Q: A tryptophan on one of the target's helices sits amid a patch of hydrophobic side chains, and a helix of our 63-residue minibinder lies across it. The target is the eIF-4F 25 kDa subunit from Panheteroptera.

Target sequence: MEVVNYWDYKHPLEHTWTLWYLDSTRTKNWEECLMEVGSFSTIEDFWCFFNHIKPVSHLKVGCDYSLFKRGIRPMWEDDANKDGGRWMINVDKKTTTPGLDKYWLELVMCMIGECFTDHNENVNGATVNIRGKGNRISLWTRNTSNENGGMIKLGLKLKSVIGLAPNQVITFQTHQDCAKNNSSLAKATYFI

Starting binder: MTLQEIVEELAKSKDPEEAIKRFDELMEKYIEEQIEKGENSKYYLELKFYRLKQQLKELLANR

Predicted complex (target, then binder):
């Protein structure tokens, strides 16, 4: 039997993903602050991108990374996002590297690695927001349905994959509610 | 034996090319086992193994 070196060729992902960068401190027009960094559809190309950009913990306040399936813009107004929402994980400023960086990488690997299984089709992308009052990681969904407990199951899987303790609460808000209100817990559709 | 323990054991090899080949064989077997259990996707495991393989290569190169 000939042994083929499994790692001598590029290994495809299920989808092509687009990485975005936002620096909201540049102008008032946030669309001018948003930059498409690039896309990848293989394991090797993902690591090439990830290993050559700043770790999320090193981004300045007001900056975001976003990683979305190709064709979906990282904005709630996109046709794919507008009827959906996001699971939100608040990461305290006291939580230092590797906390934020590890959470983001584990989420990204799970997402592009299709680990949400029965729920992969509802996952559109993920964001990390660096802010003065605290950092946030969000998983964005196509819809808001909890039919048969599906949204709760997705949230529990998210907590497990990134290594959150069971007592750490995460919340889900619809994008419509987020646009109307800055208070996450007062308007949460789900929490776990 | 954990995945990290496998990397550390292979890093002791006197033959770096054989250690890399052995790593690839073990990871393919591990992927098959995990997929049969339904616990992880092939894509996710391949993402993780890329990092472990780079770690192994660095350990082999630095001794």

What are your answers based on?

A: Every structure and every effect on binding here is computed, not measured. Substitutions are always in the binder, and each step is compared with the template, the best design so far.

Q: The first step makes K42R, E46R, L47F and K53A in helix 3. Lys42 touches target Tyr6; Glu46 hydrogen-bonds to it and touches Trp7 and Ile43; Lys53 grazes Trp7. Leu47 nestles among target Ile43, Phe46, Trp47, Met109 and Ile112. True or false: binding changes very little.

A: False; predicted binding deteriorates sharply, and no reliable pose emerges. Phenylalanine may crowd the leucine's pocket, but no substitution is isolated.

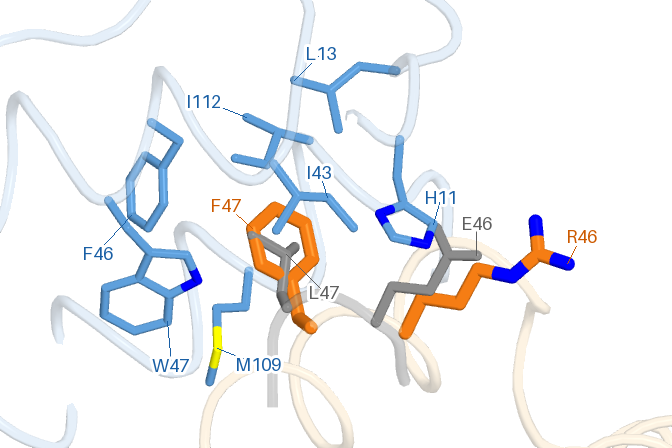
L47F and E46R near target Ile43, Trp47 and Met109, with old side chains gray, new ones orange and target residues blue. The close-ups each come from a single predicted structure, whose polar contacts are dashed; the description keeps to bonds found in a majority of the models.

Q: Next come E39F, at a loop position with no steady contact, and F49H, where helix 3 rests on target Trp7. Does this variant bind less or more avidly?

A: More avidly, by prediction, so it becomes the template. Neither new residue holds a steady contact, and binder Glu46 leaves Trp7, so the contacts do not explain the gain.

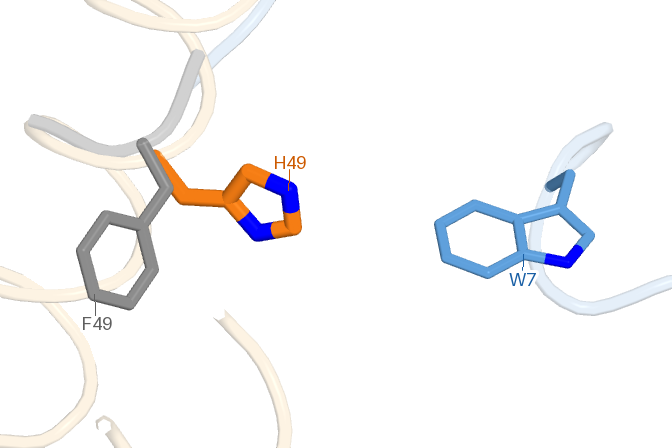
F49H beside target Trp7.

Q: Loop residue Ser41 hydrogen-bonds to the backbone of target Gly113. Does S41T outperform the template?

A: No, they are predicted to perform alike, and serine stays. Threonine keeps the bond and adds contact with target Cys115, suggesting that either small hydroxyl side chain serves.

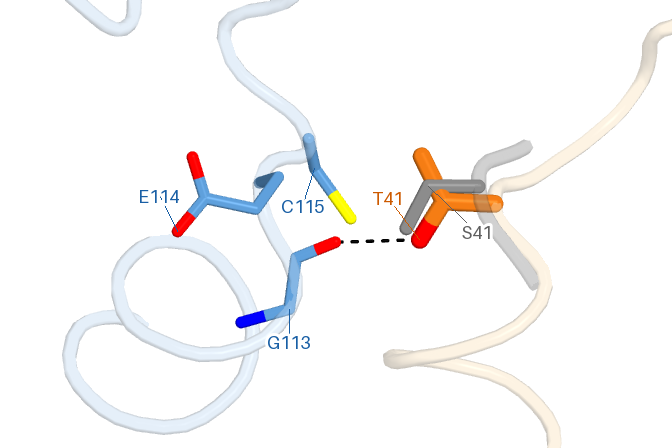
S41T near target Gly113, Glu114 and Cys115.

Q: Now D24E, Y43N, E46D and R51L. Asp24, in helix 2, touches target Trp7. Tyr43 lies against target Pro12, Leu13, Gly113 and Glu114 and hydrogen-bonds to Glu14. Glu46 touches target Ile43, while Arg51 meets Trp47 and Leu105 and forms a salt bridge with Glu106. Does this enhance binding?

A: No, it reduces predicted binding. Glu24 loses Trp7, Asp46 only grazes Ile43, and Asn43 keeps Gly113 while bonding to the Pro12 backbone. Leu51 gains Met109 but has no salt bridge. The combined losses may outweigh the gains.

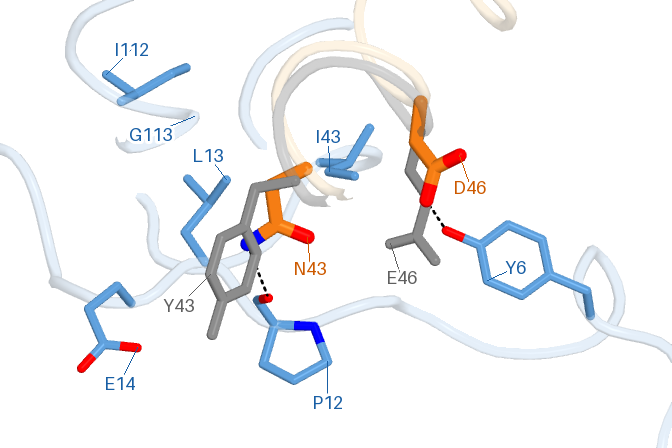
Y43N and E46D near target Pro12, Ile43 and Gly113.

Q: Y43R, E46Q and R51K revisit three of those positions, with L47Q in the hydrophobic pocket. Does that weaken or strengthen the association?

A: It greatly weakens the modelled association. Gln46 bonds to target Tyr6, but Arg43 holds only the Pro12 backbone, Lys51 only Trp47, and Gln47 loses Phe46 and Trp47. A polar amide in that greasy pocket is one plausible cause.

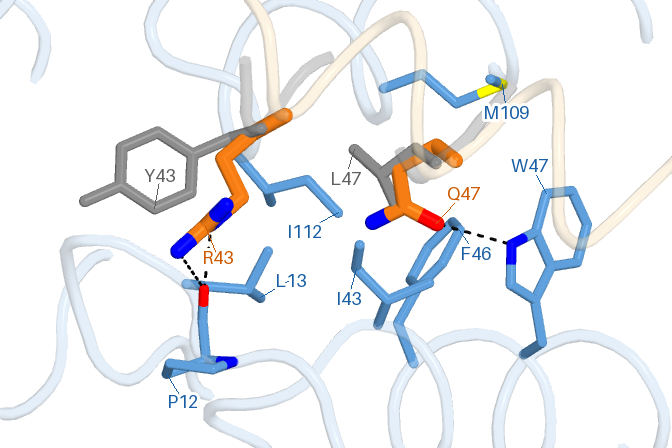
L47Q and Y43R near target Pro12, Phe46 and Trp47.

Q: Indicate whether D24F alone, replacing the aspartate against target Trp7, raises, lowers or preserves binding.

A: It lowers predicted binding steeply. The ring meets target Tyr6 instead, and binder Leu47 stops resting against Trp47. Bulk at this edge seems to disturb the central fit.

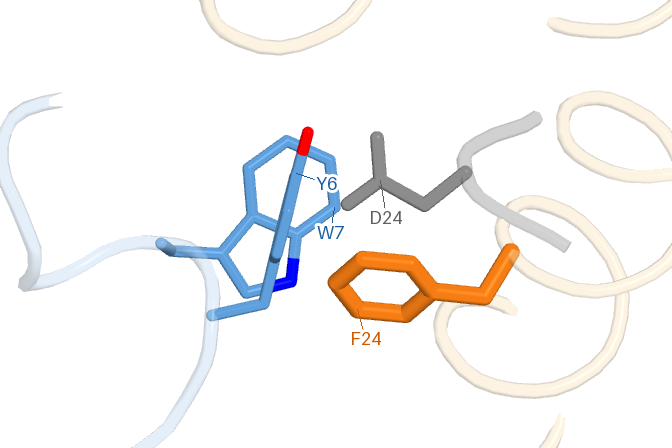
D24F beside target Tyr6 and Trp7.

Q: Take K14D, Y43D, K53R and Q55M. Of the old residues only Tyr43 has steady contacts, with the target loops around Glu14 and Gly113. True or false: binding changes very little.

A: False; predicted binding improves, and all four enter the template. Asp43 touches only Gly113, Arg53 reaches target Trp7, and Asp14 and Met55 make no steady contact. Binder Phe39 and Asn40 now hydrogen-bond to target Lys157. A smaller residue at 43 may let their loop settle, though the credit cannot be assigned.

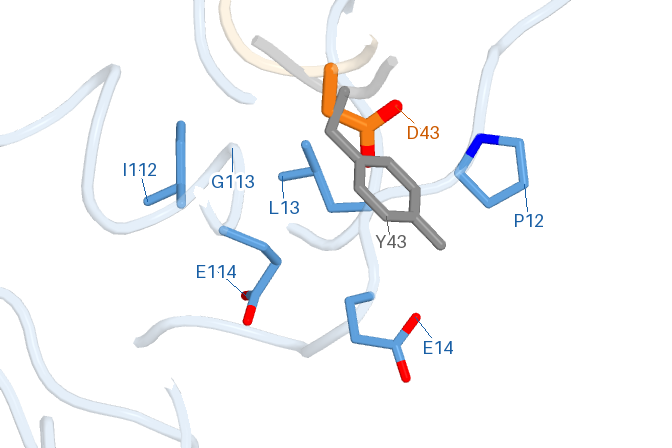
Y43D near target Pro12, Glu14 and Gly113.

Q: With D43N and R53L replacing those partners of target Gly113 and Trp7, does the binder hold on less or more avidly?

A: Far less avidly, in the prediction. Both new residues keep the same partners, but binder Asp24 loses Trp7 and Phe39 loses its backbone bond to Lys157. The damage seems indirect and could come from either substitution.

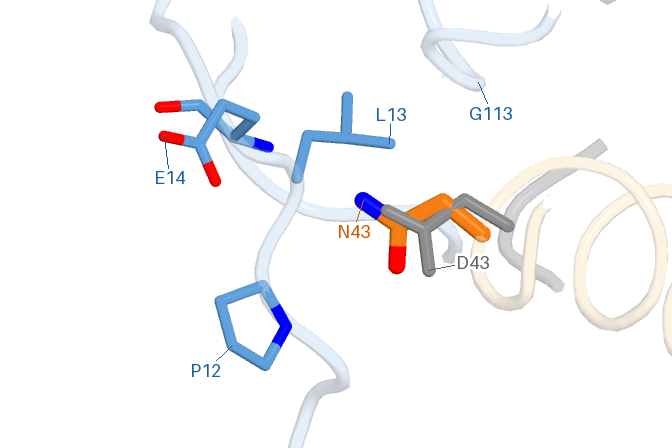
D43N near target Glu14 and Gly113.

Q: Leu26, in helix 2, has no steady target contact. Does L26I outperform the template?

A: No, their computed binding is similar, and leucine stays. Isoleucine makes no steady contact either, which probably explains the indifference.

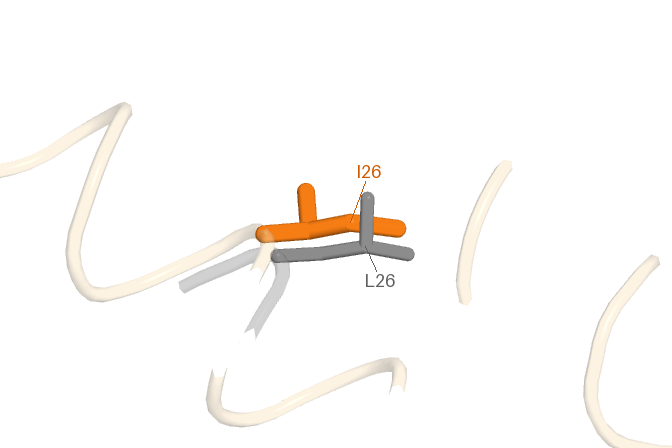
L26I, with no target residue close enough to be drawn.

Q: Glu46 now hydrogen-bonds to target Tyr6, and Tyr50 lies on target Ile43, Glu44 and Trp47. Do E46P and Y50R enhance binding?

A: No, they reduce predicted binding severely, leaving no dependable pose. Proline tends to break helices and arginine removes an aromatic face from Trp47, so either could be responsible.

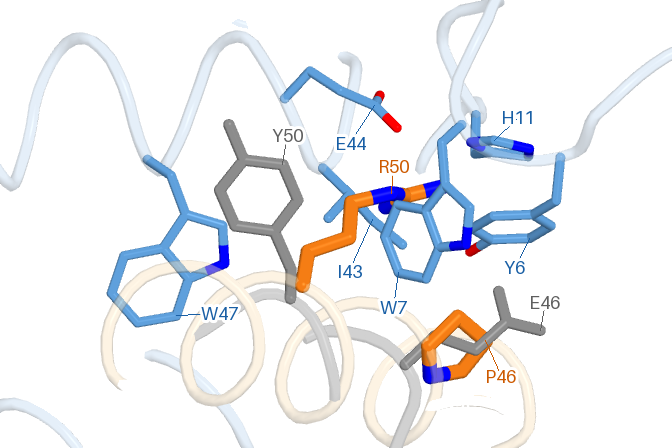
Y50R and E46P near target Tyr6, Glu44 and Trp47, with the variant laid onto the earlier design's pose.

Q: Loop residue Asn40 touches target Cys115 and hydrogen-bonds to Lys157. Does N40Y weaken or strengthen the association?

A: It strengthens the predicted association and joins the template. Tyr40 trades those contacts for target Val161, while binder Phe39 settles against Lys157, Ser160 and Val161. The two rings appear to form a second hydrophobic foothold on that target helix.

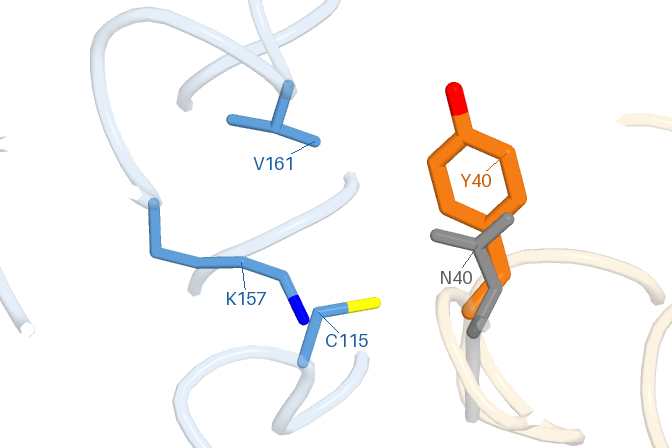
N40Y near target Cys115, Lys157 and Val161.

Q: Arg51 lies along target Trp47 and Leu105. Indicate whether R51M raises, lowers or preserves binding.

A: It lowers computed binding greatly. The pose shifts, with Met51 against target Ile43, Met109 and Ile112, and binder Asp24 off Trp7. Methionine may be drawn toward the pocket that suits Leu47, pulling the helix out of place.

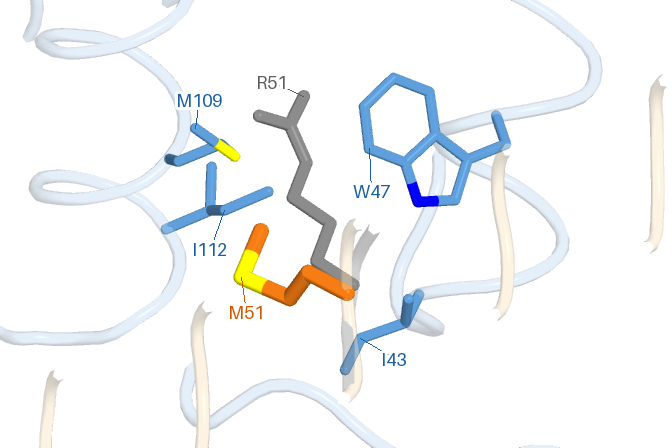
R51M near target Ile43, Trp47, Met109 and Ile112, with the old binder laid onto the new pose.

Q: Ser41 bonds to target Gly113 and touches Cys115, and Asp43 also touches Gly113. True or false: S41Y with D43F changes binding very little.

A: False; predicted binding deteriorates badly. Phe43 spreads over target Leu13, Glu14, Gly113 and Glu114, but Tyr41 touches only Glu114 and loses the backbone bond. Binder Phe39 lifts off the target helix, so the added bulk probably displaces the loop.

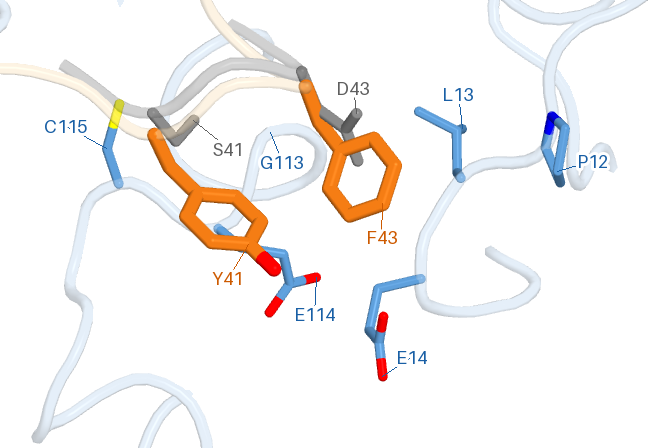
D43F and S41Y near target Glu14, Gly113 and Glu114.

Q: Consider F39N, Y40F, D43S and R51E. The old rings cover target Val161, with Phe39 also on Lys157 and Ser160; Asp43 meets Gly113, and Arg51 meets Trp47 and Leu105. Is binding less or more avid?

A: About equally avid, by prediction, so the template stands. Asn39 keeps the backbone bond to Lys157, Phe40 moves to target Cys115, and Ser43 keeps Gly113. Glu51 still touches Trp47 but sits near the like-charged target Glu106, which gains a salt bridge from binder Lys48. Gains and losses may cancel.

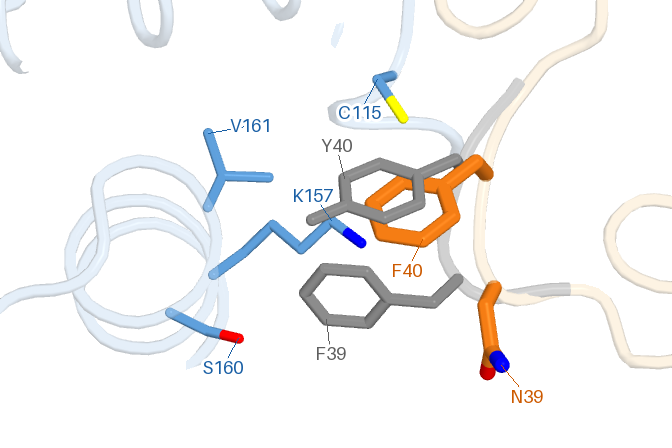
F39N and Y40F near target Cys115, Lys157 and Val161.

Q: Then D24E, F39Y, Y40F and Y44I. Asp24 hydrogen-bonds to target Trp7, and the loop rings sit on Val161. Tyr44, in helix 3, bonds to target Glu106 and covers Met109, Cys110 and Cys115. Does this variant outperform the template?

A: No, it is predicted to underperform by far, with no trustworthy pose. Y44I is a suspect, since isoleucine lacks both the ring and the hydroxyl, but it is not tested alone.

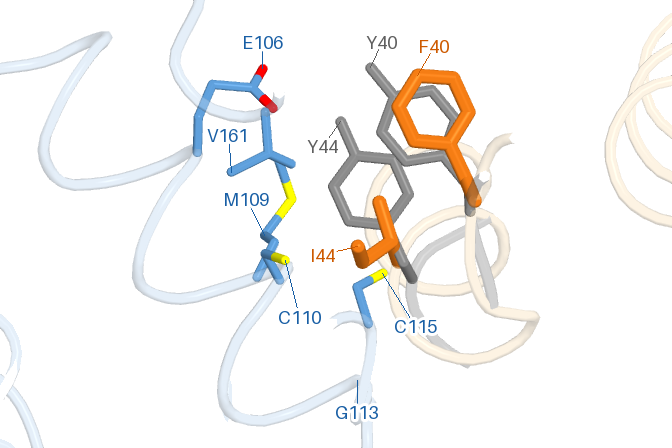
Y44I and Y40F near target Glu106, Met109 and Val161, with the variant laid onto the earlier design's pose.

Q: Does Y40F by itself, removing the hydroxyl from the ring on target Val161, enhance binding?

A: No, it reduces predicted binding. Phe40 leaves Val161 for target Cys110. The hydroxyl may help orient the ring, although no hydrogen bond from it is seen.

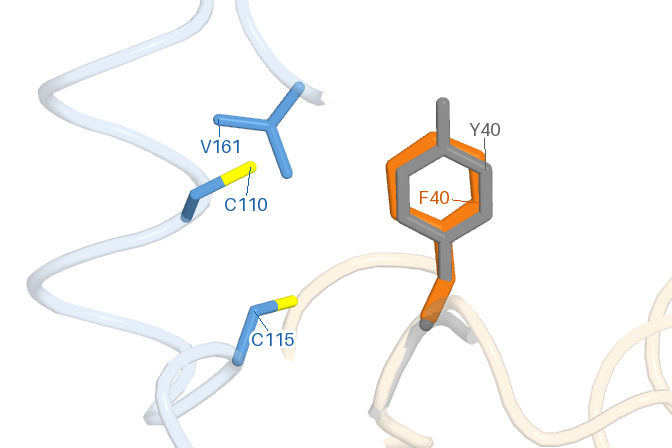
Y40F near target Cys110, Cys115 and Val161.

Q: Which design comes out best?

A: The template carrying K14D, E39F, N40Y, Y43D, F49H, K53R and Q55M. It is predicted to bind far better than the start, with a confidently modelled interface.

Final binder: MTLQEIVEELAKSDDPEEAIKRFDELMEKYIEEQIEKGFYSKDYLELKHYRLRQMLKELLANR

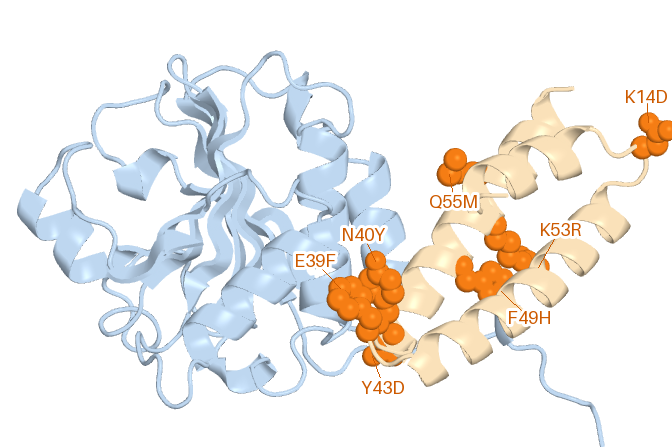
The whole final complex, target pale blue and binder pale orange, with side chains that differ from the start as orange spheres.

Q: What does this target want from a binder?

A: The predictions favor an intact helix with Leu47 in the hydrophobic pocket beside target Trp47. Binder Tyr44 reaches target Met109 and Glu106, Tyr50 covers Trp47, and Glu46 bonds to Tyr6. These four are only ever changed in groups, so their individual weights are uncertain.

At the edges, the predictions favor a small aspartate at 24 against target Trp7, which binder His49 and Arg53 also touch in the final model. They favor serine or threonine at 41 for the Gly113 backbone, and tyrosine over asparagine or phenylalanine at 40, beside Phe39 on target Val161. Aspartate or serine appears to fit at 43. Position 51 seems to prefer a long charged side chain, with arginine retained and glutamate tolerated in one combination.

They disfavor phenylalanine at 24 and methionine at 51. On the weaker evidence of grouped substitutions, they also disfavor a bulkier or polar residue at 47, proline at 46, rings at both 41 and 43, and losing the tyrosine at 44 or 50.